Editing a minibinder against a class I SAM-dependent methyltransferase from Bacillaceae

Target sequence: MDFTKNHKINLTKEMETLLISLKAKAKDSFSKHSNLHDKKAADILQMIDYDFEKLSHFGNEMMVIRAKQLDTWLQEFIKKQPDAIVLNLGCGLDTRIVRINPPSTIQWFDVDFPEVIDLRKSFFPIKKATR

Starting binder sequence: MKLEVQQDNGNREVDEDDDKIEKMIKEIAKIAEDKKDSKKVLNAIKLLSDKPIFVIVQFGDGDIVFSYTDDDLDFDDFSFAKFLS

In silico complex, binder last:
Amino acid sequence: MDFTKNHKINLTKEMETLLISLKAKAKDSFSKHSNLHDKKAADILQMIDYDFEKLSHFGNEMMVIRAKQLDTWLQEFIKKQPDAIVLNLGCGLDTRIVRINPPSTIQWFDVDFPEVIDLRKSFFPIKKATR
Amino acid sequence: MKLEVQQDNGNREVDEDDDKIEKMIKEIAKIAEDKKDSKKVLNAIKLLSDKPIFVIVQFGDGDIVFSYTDDDLDFDDFSFAKFLS
Repeated sequence: MDFTKNHKINLTKEMETLLISLKAKAKDSFSKHSNLHDKKAADILQMIDYDFEKLSHFGNEMMVIRAKQLDTWLQEFIKKQPDAIVLNLGCGLDTRIVRINPPSTIQWFDVDFPEVIDLRKSFFPIKKATR
Repeated sequence: MKLEVQQDNGNREVDEDDDKIEKMIKEIAKIAEDKKDSKKVLNAIKLLSDKPIFVIVQFGDGDIVFSYTDDDLDFDDFSFAKFLS
């Protein structure tokens, strides 16, 4: 047995929301006036077998601006507290850890539903902590 | 509903307290998911974490951020809503 059929992403309302956010960040990365410069979001977008033209794009500039503001606050926190914990609850396919590039002294945890984390693992390989 | 945790340790060695930290994370996430009561989330962070912590809550319609440091920098009076509202 084994089916080689395409396995489409099982889409819930929560999954659609995170795909909308991913698309907004990817689209921002192609803009001359990009706020996030989020190449990882663009790369992930290309890897997902989904018709992103089905998704709404209204209001997505504000999502990008809010993400930039949060990145700034987190960078300021990490500068002051380089041996700290970051909890990203409801992480989705958020690429913040790549944009932030935290020092190895930061413990970073991404938390979501199992199906979201399984999908996330396809795009964010677990780094080895030592040699 | 069941939540799953993924840790990205970067280049640090695995901490012997990692199981304790994961338990703390699931408790905080449960409180944050059921109610967007920023005071309850802050109290849970303060009681359960012995390290500086930055928490982003993205469940639901908006982003909520909490940060907590050790006794030298007390965030008990702040919630994410002050920075985004």

All structures, and the effects of all edits, are computed predictions rather than measurements.

1. Problem: With the starting binder as the reference, tell me plainly whether E4K+K51R+V55F is predicted to help or harm binding. Solution: It harms. Binder K4 trades a salt bridge with target K121 for one with D118, and R51 gives up the bridge to target D83. In the binder's second strand, V55 touches target L87 and L89, but F55 keeps only L87. The ring may fit poorly there, though no edit is isolated.

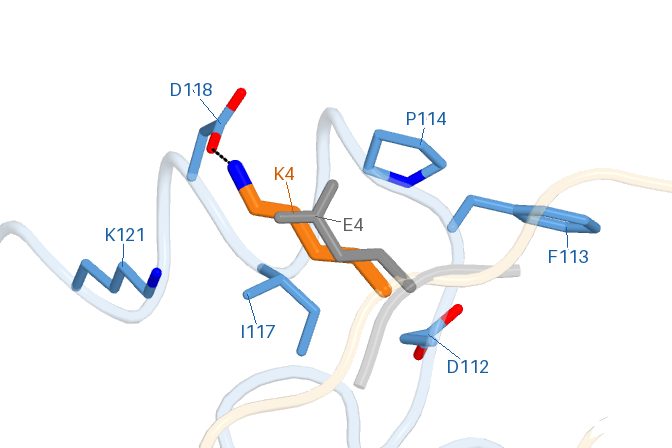
E4K beside target D118 and K121, with the old side chain gray, the new one orange and target residues blue. These views use one predicted model apiece and draw its polar contacts as dashes; some don't hold up in repeat predictions, and the text doesn't count them.

2. Problem: Would you kindly say whether V5K+I21L+F59L is modelled to bind more tightly or loosely than the reference? Solution: Neither; it binds about as well. Binder K5 loses valine's hydrophobic contacts with target F109 and V111, L59 loses those of phenylalanine with target L89 and G90, and L21 stays against target F109. The binder also shifts position. The contacts do not explain why these losses are tolerated.

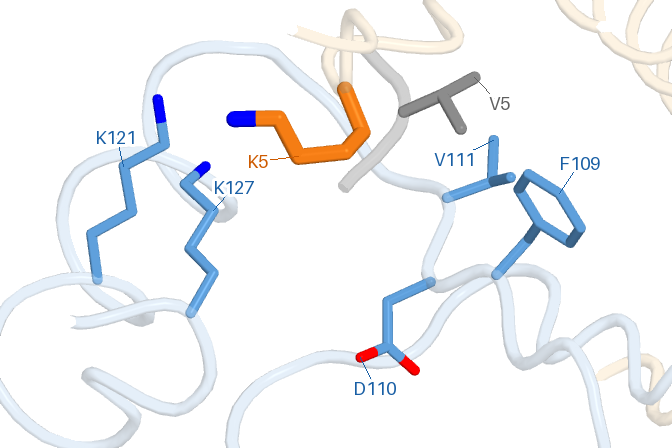
V5K near target F109 and V111.

3. Problem: If G10E+N11E were built, would it be expected to beat the reference? Solution: Probably not; they would be even. These binder loop positions originally only graze target K127 and K128. Neither glutamate finds a lasting partner, so nearby opposite charge seems to offer little by itself.

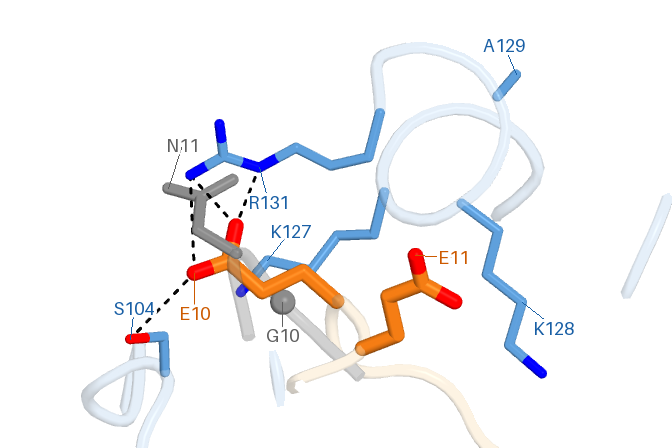
G10E+N11E near target K127 and K128.

4. Problem: True or false: E4N+L84W boosts predicted affinity. Solution: False; it stays level. Binder N4 loses the salt bridge to target K121 but keeps the backbone hydrogen bond with D112 and the packing against P114 and I117, suggesting that the charge is dispensable. Near the binder's tail, W84 meets target R66 where leucine met W73.

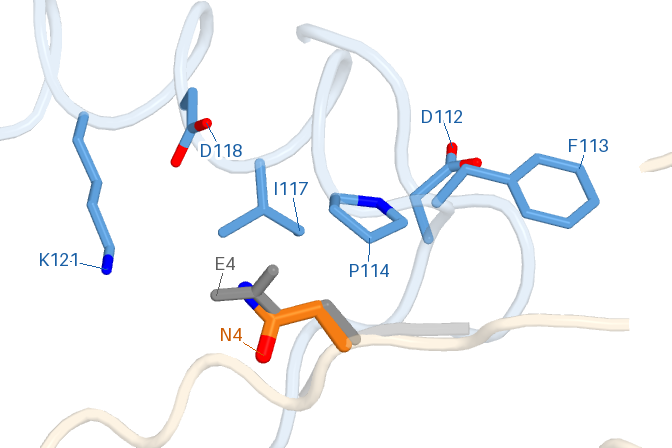
E4N with target D112, P114, I117 and K121.

5. Problem: Does L3Y+F78L outperform the reference in predicted binding? Solution: Yes, and it becomes the reference. Binder Y3 covers target V111, D112 and F113 as leucine did, perhaps more snugly with its broad ring. Position 78 has no stable target contact before or after, but could act through the binder's fold, so the credit is shared. Binder L48 now also reaches target L87.

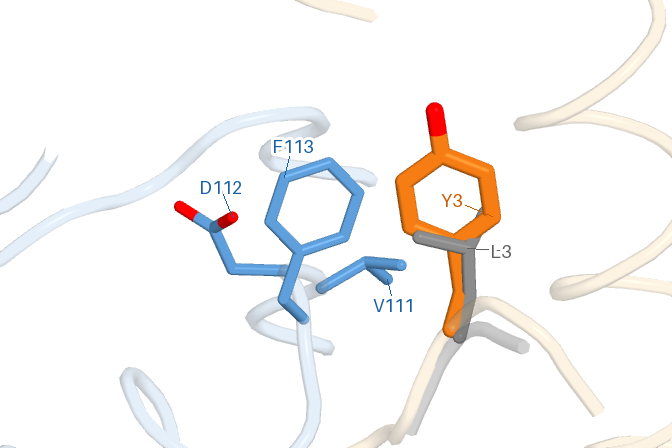
L3Y beside target V111, D112 and F113.

6. Problem: What is the expected binding outcome of G10L+L48Y+L84V? Solution: Probably diminished binding. In the binder's second helix, L48 rests against target L87, a contact that Y48 loses. Binder L10 loses glycine's faint touch on target S104 and I106, while V84 settles against target R66. Losing the leucine pairing is one plausible cause.

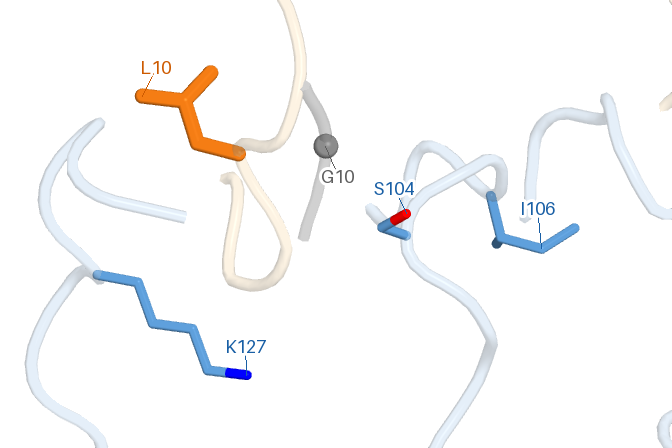
G10L near target S104 and I106.

7. Problem: Tell me plainly whether G10S+L48W+L84I is predicted to help or harm binding. Solution: It harms. Binder W48 fails to keep leucine's contact with target L87, as tyrosine did. Binder S10 merely brushes target K127 and K128, and I84 holds no contact. Large rings may not suit position 48, but both variants also change positions 10 and 84.

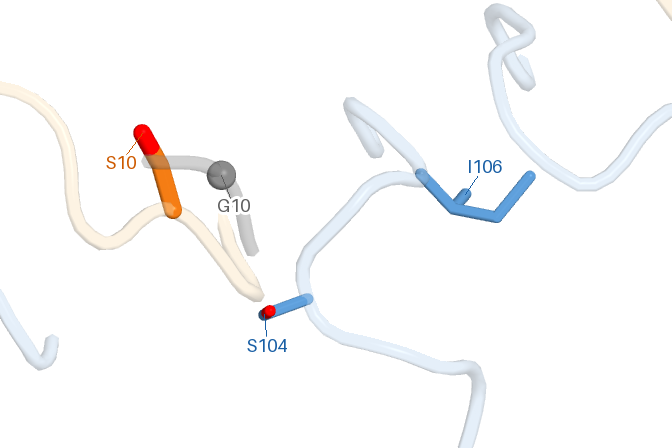
G10S near target S104 and I106.

8. Problem: Is E4W+I45W+V65Y modelled to bind more tightly or more loosely than the reference? Solution: Neither; it binds about as well. Binder W4 keeps glutamate's contacts with target D112, P114 and I117. Binder W45 adds a helix contact with target I85, while Y65, in the third strand, loses valine's contacts with target L70 and W73. Gain and loss may cancel.

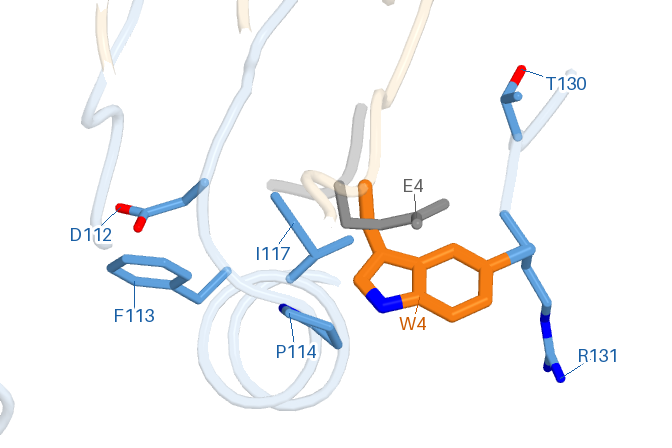
E4W with target D112, P114 and I117.

9. Problem: If Q6D+T69V were built, would it be expected to beat the reference? Solution: Probably not; they would be even. Binder D6 stays paired with the backbone of target D110, exchanging a hydrogen bond to F124 for a salt bridge with K127. Binder V69 rests on target Q81, which threonine only skimmed. An exposed salt bridge competes with water, which may limit its value.

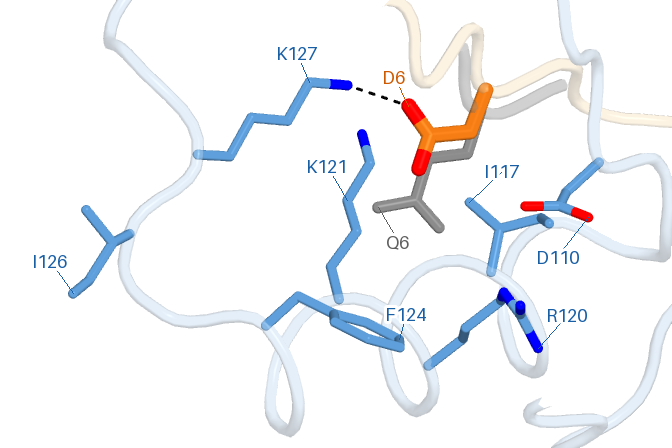
Q6D with target D110, F124 and K127.

10. Problem: True or false: N11P+I21R+I53T boosts predicted affinity. Solution: True, and this variant becomes the reference. Binder N11 only grazes target S104, whereas P11 lies against target Q107 and hydrogen-bonds to it through the backbone. Proline may steady the loop. In the first helix, R21 contacts target F109 more firmly than isoleucine, as arginine can against an aromatic ring. Binder T53 keeps isoleucine's contacts with target I85 and L87. No edit can be credited alone.

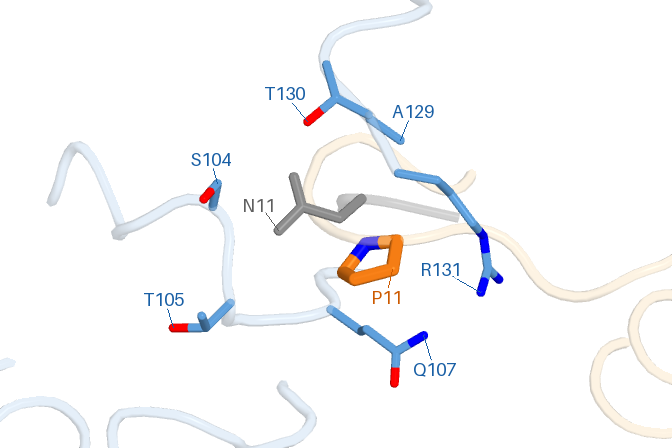
N11P near target S104, T105 and Q107.

11. Problem: Does D8S+F83L outperform the reference in predicted binding? Solution: No, they perform alike. Binder S8 keeps the backbone pairing with target W108 and replaces a like-charge encounter with target D110 by a hydrogen bond. Binder L83 loses phenylalanine's contacts with target R66, Q69 and W73. The better local chemistry brings no net gain.

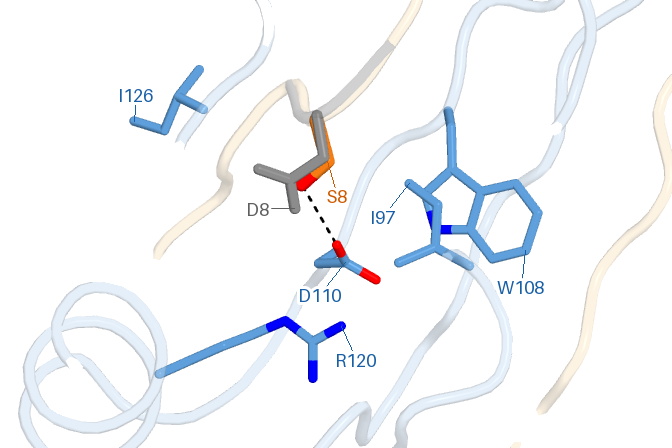
D8S beside target W108 and D110.

12. Problem: What is the expected binding outcome of Q7F+Q58P+D76R? Solution: Probably unchanged binding. Binder F7 adds target Q107 to its F109 contact, and R76 reaches target W73 where aspartate had no partner. Binder P58 sits against target L89 and G90 but, lacking a polar side chain and a backbone NH, loses glutamine's hydrogen bonds to N88, D94 and L89. New packing may offset the lost bonds.

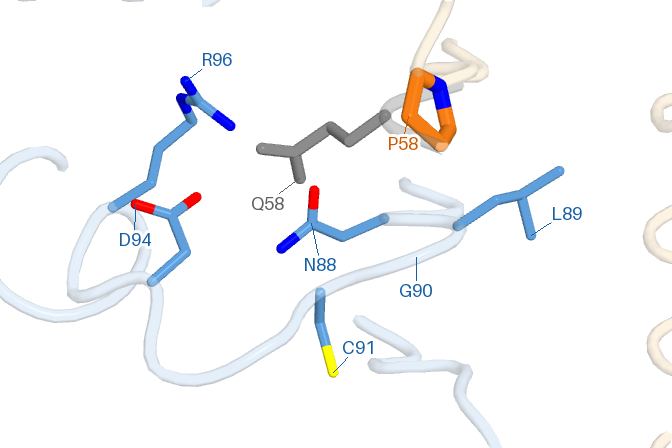
Q58P with target N88, L89, G90 and D94.

13. Problem: Tell me plainly whether D8S+D76R is predicted to help or harm binding. Solution: Neither, really. Binder S8 again hydrogen-bonds to target D110, and R76 again meets target W73, though binder Q58 loses its bond to target D94. With binder F83 left intact there is still no gain, so relieving the charge repulsion appears to matter little.

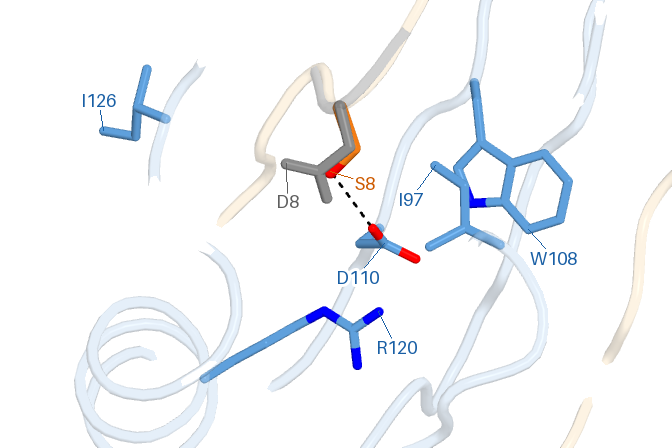
D8S with target W108, D110 and R120.

14. Problem: Would you kindly say whether D8S+I56M+D76R is modelled to bind more tightly or loosely than the reference? Solution: Neither; it binds about as well. Binder S8 and R76 behave as before, so this variant isolates I56M. Methionine keeps isoleucine's backbone bonds to target L87 and L89 and its contacts with L70 and N88, and extends to L74, R96 and W108. The cost of ordering a flexible side chain may cancel that extra reach.

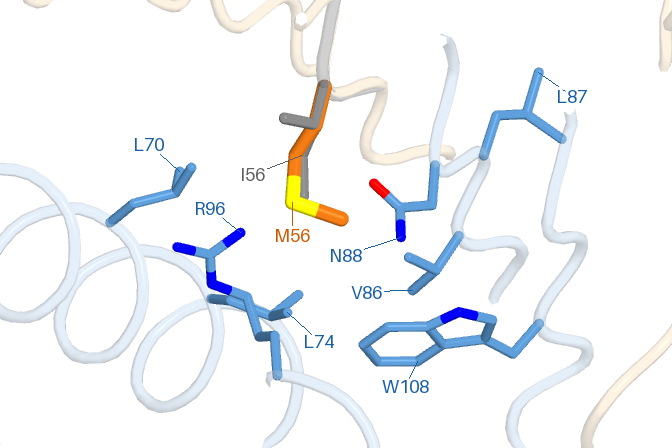
I56M among target L70, L74, N88, R96 and W108.

15. Problem: If G10T+S49L were built, would it be expected to beat the reference? Solution: Probably not; it would fall short. In this reference, binder G10 forms a backbone hydrogen bond with target I106. T10 loses it, and the neighbours suffer too: binder N9 loses its pairing with target W108, and P11 lets go of target Q107. Binder L49 sits more firmly on target I85 than serine does. This loop shape may need glycine's flexibility, although G10E+N11E was tolerated before the proline arrived.

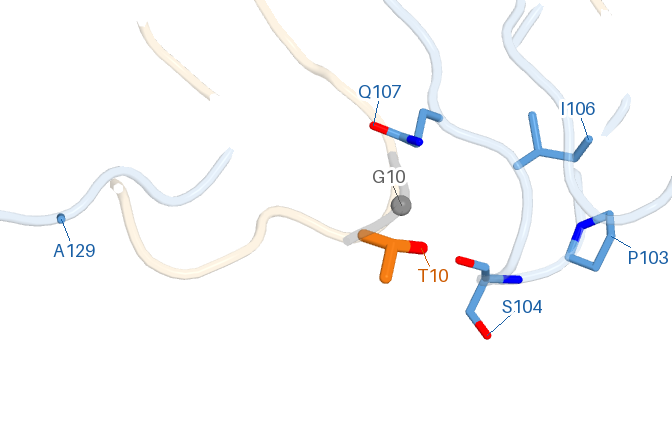
G10T near target I106 and Q107.

16. Problem: True or false: K2R+Q6V boosts predicted affinity. Solution: False; it stays level. Binder R2 forms a salt bridge with target E115 in place of lysine's contact with F113. Binder V6 drops glutamine's contacts with target K121 and I126 but keeps I117 and the backbone bond to D110. As with Q6D, the strand pairing seems to matter more than the side chain.

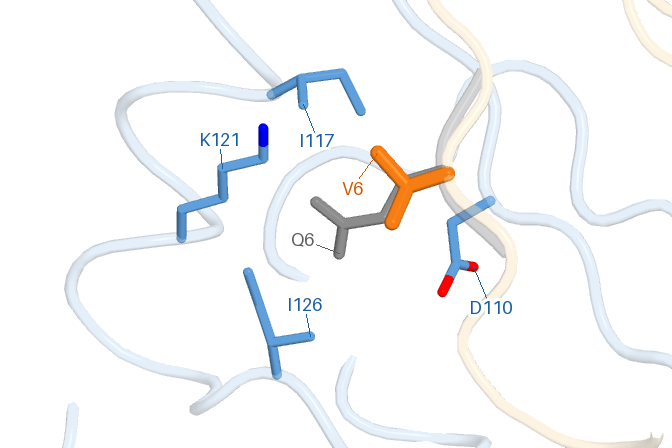
Q6V with target D110, I117, K121 and I126.

17. Problem: Does Y3V+V55F+D63Y outperform the reference in predicted binding? Solution: No, it underperforms. Binder V3 keeps target V111 and D112 but no longer reaches F113. Binder F55 retains valine's contacts with target L87 and L89, yet binder L48 loses L87, perhaps through crowding. Binder Y63 gains contacts with target R66, L70 and R96, where aspartate only skimmed L70. Either the smaller residue at 3 or the larger one at 55 could be responsible.

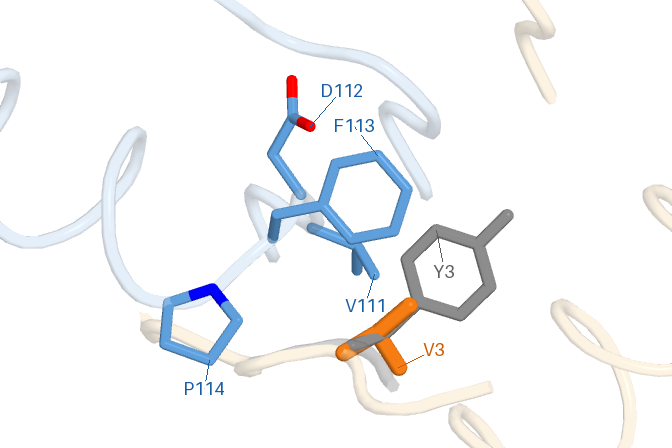
Y3V beside target V111, D112 and F113.

The best design overall is variant 10, which carries L3Y+F78L+N11P+I21R+I53T and is predicted to bind far better than the starting binder.

Final binder sequence: MKYEVQQDNGPREVDEDDDKREKMIKEIAKIAEDKKDSKKVLNAIKLLSDKPTFVIVQFGDGDIVFSYTDDDLDFDDLSFAKFLS

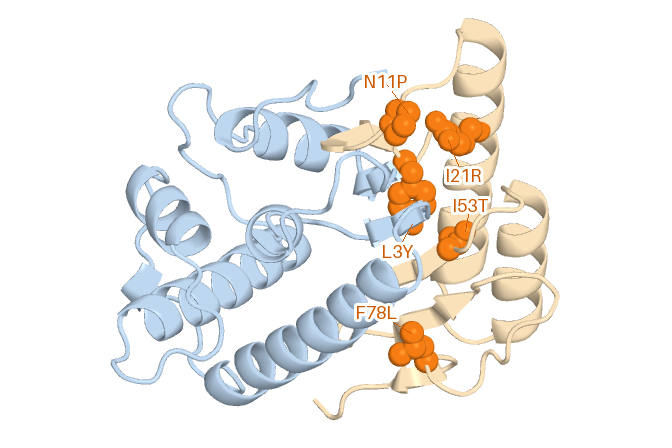
The final complex, with the target pale blue, the binder pale orange and the side chains that differ from the start as orange spheres.

The predictions favor a binder that pairs its backbone with two target strands. Binder residues 4 to 10 run along target I106 to D112, and residues 52 to 58 along target I85 to L89. Hydrophobic side chains fill in around these pairings: binder F54 against target L70, W73, L74 and F77, and binder I25, I28, L48 and V55 over target L87. Position 56 accepts isoleucine or methionine, and position 53 accepts threonine.

The favored combinations place tyrosine at binder position 3 beside target F113, glycine and proline at 10 and 11 beside target I106 and Q107, and arginine at 21 against target F109. Binder positions 4, 6 and 8 tolerate varied side chains while their backbone bonds hold, and added salt bridges bring no predicted gain. The predictions argue against large aromatics at binder positions 48 and 55, shrinking Y3, and replacing G10 once P11 is present, though each of these was tried only alongside other edits.